Minibinder design against Flavobacterium arginyl-tRNA synthetase

The target is arginyl-tRNA synthetase from Flavobacterium, possibly a single domain of it.

Target sequence: MLFNTTYVDNAITREINTLLGKPYSFLKAIQLKGTGSHRMMIEEVSPHFRNVLNTNSDINYANIELRPKGIILHINKGLQNYSWIIPYFKLALFQSETLSIHADGMFIKFRNNQYVRKNYSFLAKILRLKEQFIQSDYVNISNT

Starting binder sequence: SPLSPEDREMARIVAELDRRAKDAHRSGRMDARAAQIMAFAVAMQKKLDDGEPLSPSEKRRLRRMAQ

All structures and binding effects described here are model predictions, and none is an experimental result.

1. The first candidate combines H25->Y, in the binder's first helix, with D31->N, in the loop that follows. It scores about level with the starting design, which remains the incumbent. Binder H25 hydrogen-bonds to the backbone of target Y24 and rests against target F26. The tyrosine keeps both interactions, adds a hydrogen bond to the target's F26 backbone and spreads onto its S25 and A29. In the loop, N31 still lies against target H38 but lacks the hydrogen bond that D31 makes to it. A gain at one site may offset a loss at the other, or both mutations may be nearly neutral.

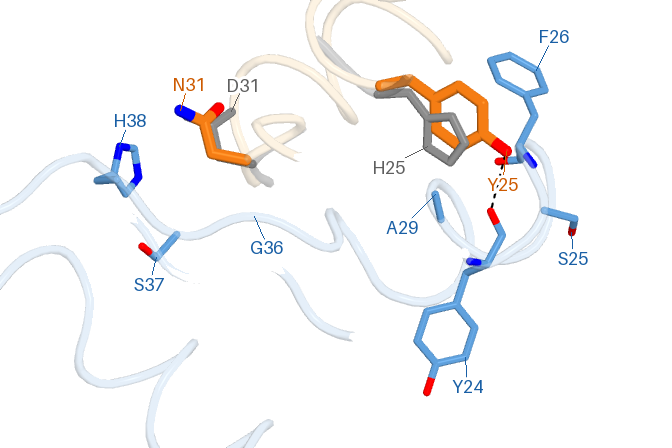
H25->Y and D31->N near target Y24, S25, F26, A29 and H38, with old side chains in gray, new ones in orange and target residues in blue. Here and below, any dashes link polar atoms that lie close in one sampled model; the discussion ignores those that don't recur across predictions.

2. D31->K is predicted to be severely damaging. The incumbent's aspartate sits against target H38 and hydrogen-bonds to it, whereas the lysine candidate cannot be placed reliably on the target. Lysine reverses the charge and is much longer, and either change could make it a poor neighbor for the histidine ring. The mutation is dropped.

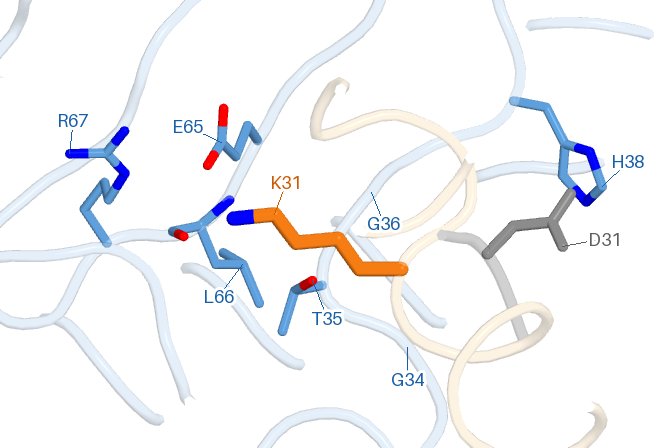
D31->K, drawn on the earlier design's pose, with target G36, H38, E65 and R67.

3. A35->D and M38->V, both in the binder's second helix, together score far below the incumbent and are discarded. Binder A35 lies against target K33, and binder M38 covers the hydrophobic target pair F26 and I30. The candidate has no dependable bound structure from which to read new contacts. An aspartate near a lysine might seem attractive, but a charge is costly to bury where a methyl group fits. Valine also has less reach than methionine, so the loss cannot be assigned to either mutation.

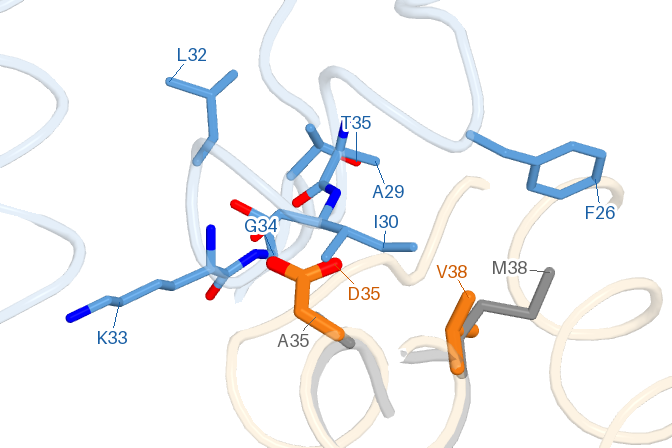
A35->D and M38->V, overlaid on the earlier design's pose, with target F26, I30 and K33.

4. R29->Y, in the binder's loop, is expected to hurt badly. The arginine only grazes target G36 and N63, yet with tyrosine there the binder's position on the target becomes uncertain. Such light contacts do not explain so large an effect. The incumbent keeps R29.

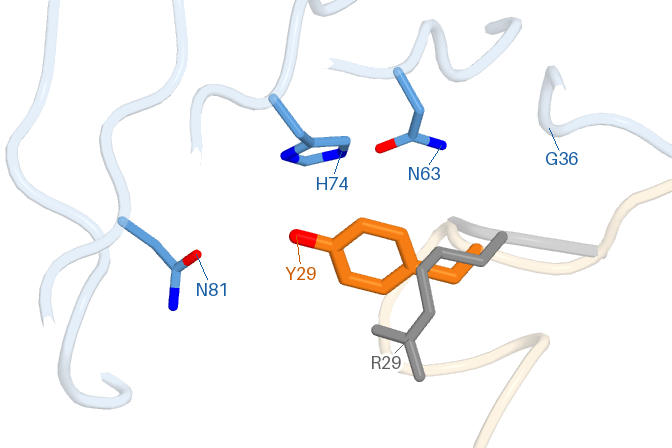
R29->Y with target G36, N63, H74 and N81.

5. S27->T, in the first helix, and D31->T, in the loop, are together predicted to be advantageous, and this candidate becomes the incumbent. Binder residue 27 just brushes target H74 as either serine or threonine. Binder T31 stays against target H38 without the aspartate's hydrogen bond, so that bond appears dispensable. A compact, neutral, branched side chain may suit the histidine or steady the loop, but no new contact accounts for the gain, and neither mutation is tested alone.

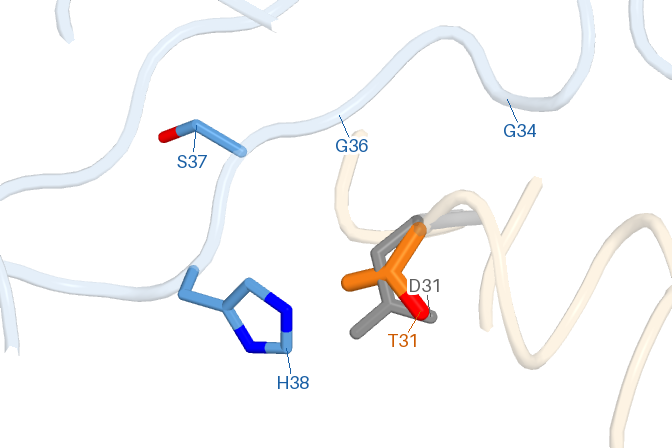
D31->T with target G34, G36, S37 and H38.

6. Pairing R29->Y in the loop with A39->L in the second helix gives a candidate that scores far below the new incumbent. Before the change, binder R29 has only glancing contact with target G36, N63 and N76, as does binder A39 with target I30. Afterward, no trustworthy complex emerges. Because R29->Y is already damaging alone in candidate 4, the result says little about leucine at position 39. Neither mutation is kept.

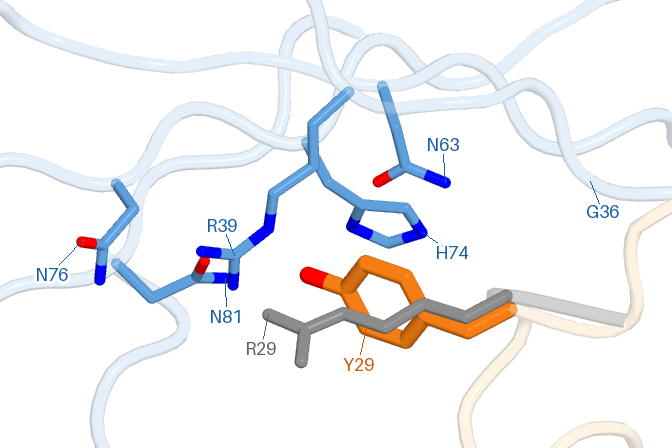
R29->Y with target G36, N63, H74 and N76.

7. M38->T, in the second helix, is expected to help and is carried forward. In the incumbent, the methionine rests only on target I30, while the threonine meets both F26 and I30. Binder M30 also gains contact with target A29. This is a single mutation, so the improvement belongs to it. A plausible reading is that the helix and loop settle more fully onto the target's hydrophobic patch, which need not mean that position 38 has to be small.

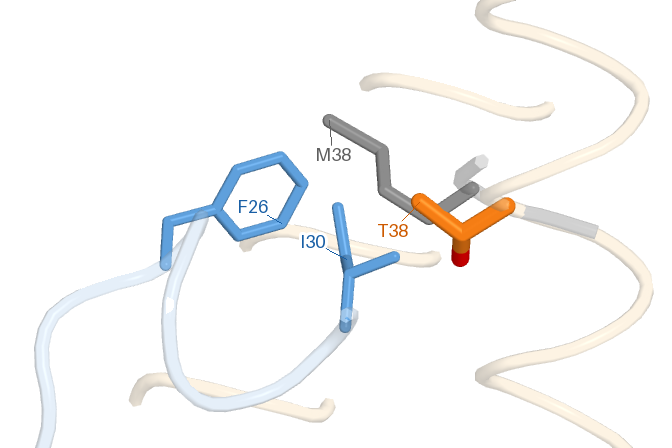
M38->T with target F26 and I30.

8. The loop mutation M30->Q is predicted to be highly damaging and is not adopted. Binder M30 does two jobs: its side chain nestles against target F26 and A29, and its backbone hydrogen-bonds to the backbone of target T35 and G36. With glutamine, the model finds no convincing placement for the binder. Glutamine is similar in length and could in principle make the same backbone bonds, so the likely problem is a polar amide on a nonpolar surface.

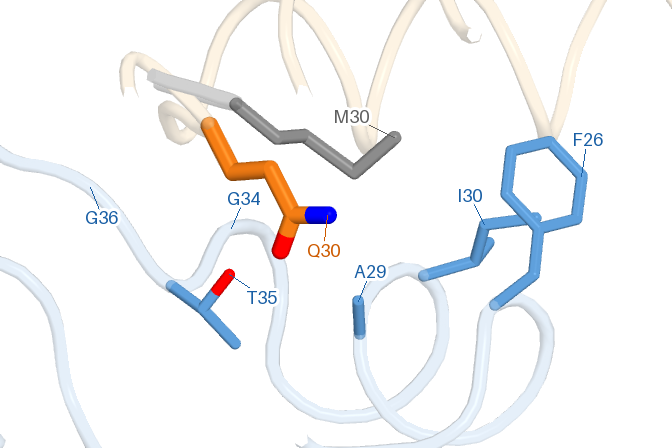
M30->Q, drawn on the earlier design's pose, with target F26, A29, T35 and G36.

9. H25->F, in the first helix, scores far below the incumbent. The histidine here hydrogen-bonds to the backbone of target Y24 and S25 while lying against target S25, F26 and A29. The phenylalanine candidate's binding mode is unresolved. Phenylalanine supplies a ring but no polar group, whereas tyrosine, tolerated alongside D31->N in candidate 1, supplies both. The comparison suggests that position 25 needs to hydrogen-bond to the target backbone, and H25 stays.

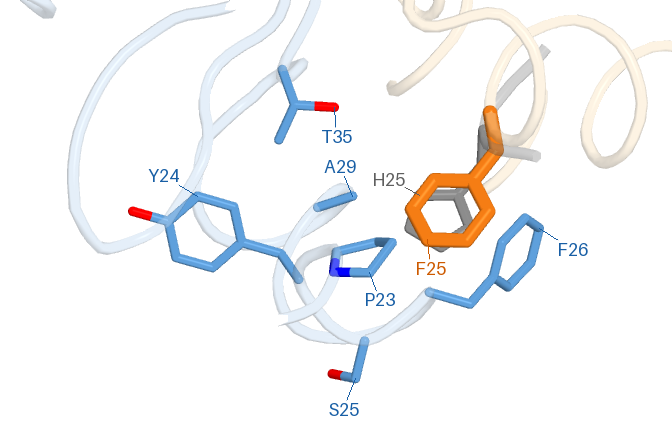
H25->F with target Y24, S25, F26 and A29.

10. Two adjacent loop mutations, M30->H and T31->S, are expected to hurt greatly, and both are set aside. The incumbent holds M30 against target F26 and A29 and T31 against target H38, but the candidate's contacts cannot be established. Histidine, like glutamine, brings polarity to the hydrophobic site, and serine gives up threonine's methyl group. Candidate 8 makes position 30 the stronger suspect, although the two effects are not separated.

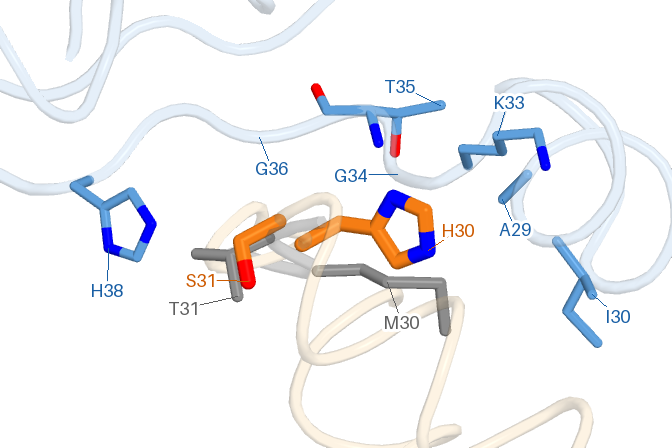
M30->H and T31->S, overlaid on the earlier design's pose, with target A29, I30, T35, G36 and H38.

11. H25->L with A35->D, one mutation in each helix, is predicted to be very damaging, leaving the incumbent unchanged. No reliable bound arrangement is found. The leucine side chain cannot reproduce histidine's hydrogen bonds to the backbone of target Y24 and S25, and aspartate again replaces the small alanine beside target K33. Either could be enough to cause the loss.

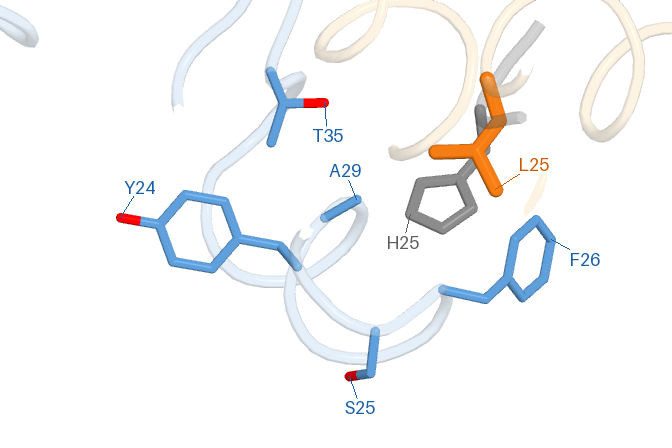
H25->L, drawn on the earlier design's pose, with target Y24, S25, F26 and A29.

12. A35->L, alone in the second helix, scores far below the incumbent and is rejected. Where alanine touches target K33, leucine reaches target F26, A29, I30 and G34. That looks richer locally, but the binder's first helix pays for it: A21 and K22 lose contact with target F26, and binder H25 loses its hydrogen bond to the backbone of target Y24. The larger side chain probably acts as a wedge, taking up the hydrophobic patch and displacing the other helix.

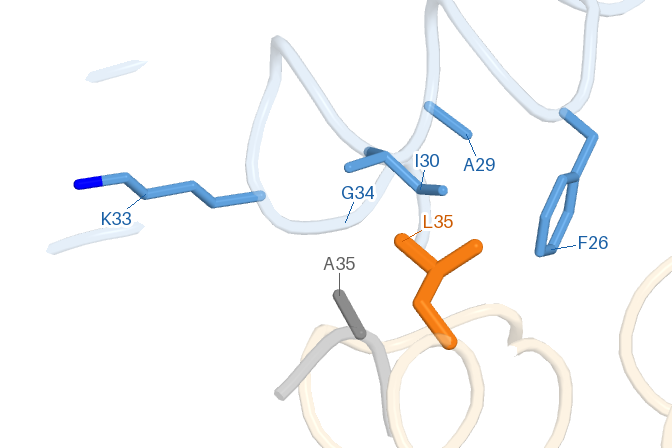
A35->L with target F26, A29, I30, K33 and G34.

13. G28->Y in the loop and A35->T in the second helix are jointly expected to hurt severely, and neither is retained. The backbone of binder G28 hydrogen-bonds to target N63, and binder A35 sits against target K33. The candidate's placement is too uncertain to show what survives. Glycine may permit a loop shape that tyrosine disfavors, while threonine adds bulk and polarity at a position that already looks sensitive. Their shares of the loss are unknown.

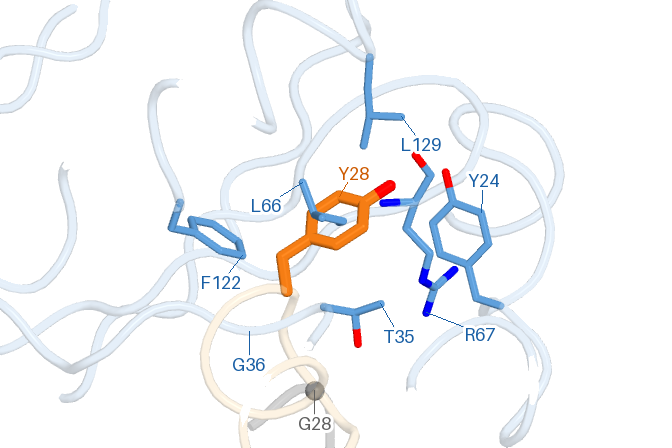
G28->Y, overlaid on the earlier design's pose, with target Y24, T35, G36, L66 and R67.

14. R29->Y, now on the incumbent carrying T27, T31 and T38, is again predicted to be strongly damaging. This time the new contact can be seen: tyrosine lies against target N63, which the arginine only skims. Closer contact does not explain a worse outcome. Arginine may contribute through its charge or its effect on the loop's shape, and it remains in place.

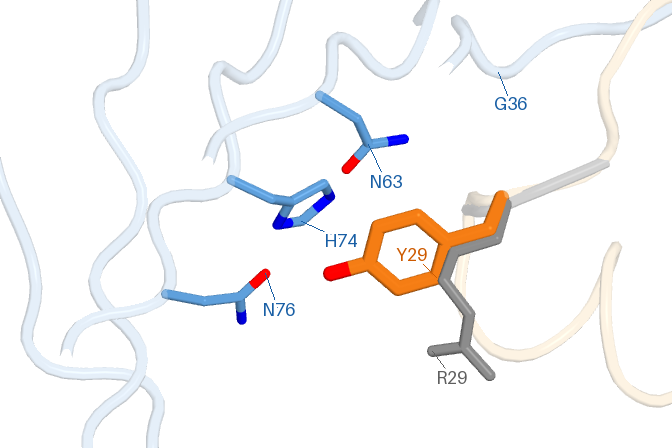
R29->Y beside target G36, N63, H74 and N76.

15. The loop pair R29->D and T31->H scores far below the incumbent and goes no further. Binder R29 lightly touches target N63 and binder T31 rests on target H38, while the candidate yields no credible complex. Aspartate reverses the charge at position 29, and histidine, like the earlier lysine, puts a larger residue at position 31. Both are plausible causes, and neither is isolated.

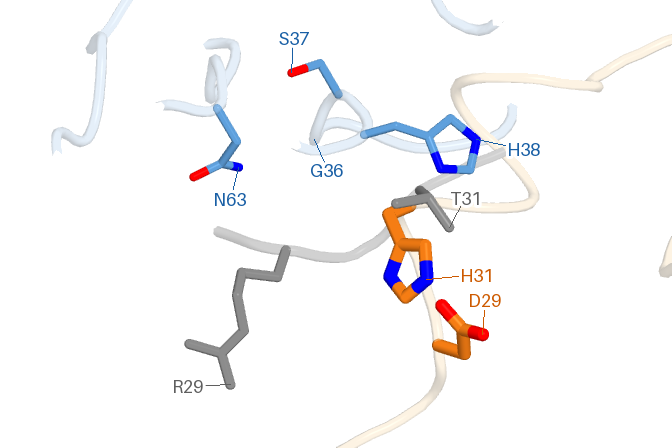
R29->D and T31->H, drawn on the earlier design's pose, with target G36, S37, H38 and N63.

16. A34->M and T38->Y, both in the second helix, together score above the incumbent and are adopted. Binder residue 34 makes no consistent contact with the target before or after. Binder Y38 covers target F26 and I30, as threonine does, and binder M30 now also reaches target I30. The aromatic ring may offer this patch a broader nonpolar face, and M34 may act within the binder, but the gain can only be credited to the pair.

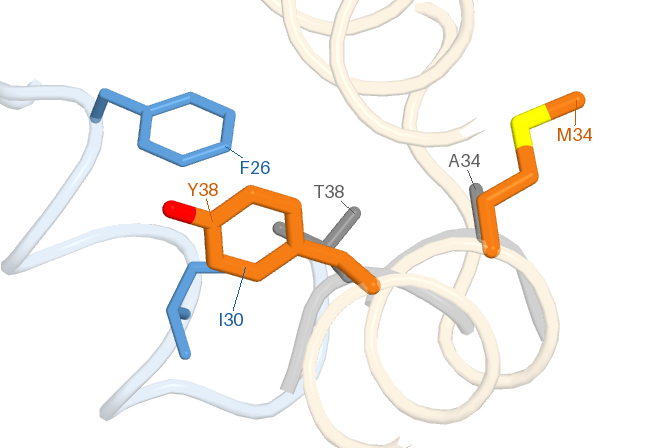
A34->M and T38->Y with target F26 and I30.

Candidate 16 is the best design overall. It carries S27->T, D31->T, A34->M and M38->Y, the last by way of threonine. It scores far above the starting design, and its interface is predicted with confidence.

Final binder sequence: SPLSPEDREMARIVAELDRRAKDAHRTGRMTARMAQIYAFAVAMQKKLDDGEPLSPSEKRRLRRMAQ

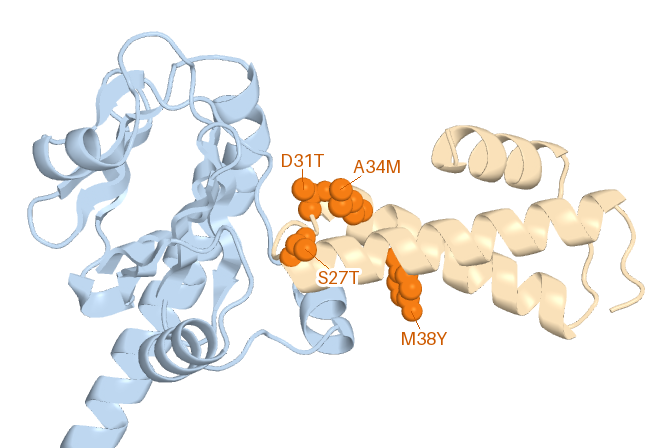
The whole final complex, with the target in pale blue, the binder in pale orange and the side chains that differ from the start as orange spheres.

Against this target, the predictions favor a binder that surrounds the hydrophobic patch of F26, A29 and I30 with two helices and their connecting loop. Target F26 is central, touched by binder A21, K22, H25, M30 and Y38. Binder position 25 appears to need a side chain that both covers this surface and hydrogen-bonds to the backbone at target Y24, as histidine and tyrosine do. Position 30 favors nonpolar methionine, which lies on the patch while its backbone pairs with target T35 and G36. Position 38 is more adaptable in size, with threonine and tyrosine each contacting both target F26 and I30.

Around that core, the predictions favor binder G28 for its backbone hydrogen bond to target N63, a compact residue such as threonine at 31 against target H38, and alanine at 35 against target K33. Binder R29 is worth keeping despite its slight contacts. The mutations most clearly to avoid, each predicted to be damaging alone, are H25->F, R29->Y, M30->Q, D31->K and A35->L. Added contact at one position is a poor guide by itself, and the favored designs keep both helices and the loop engaged together.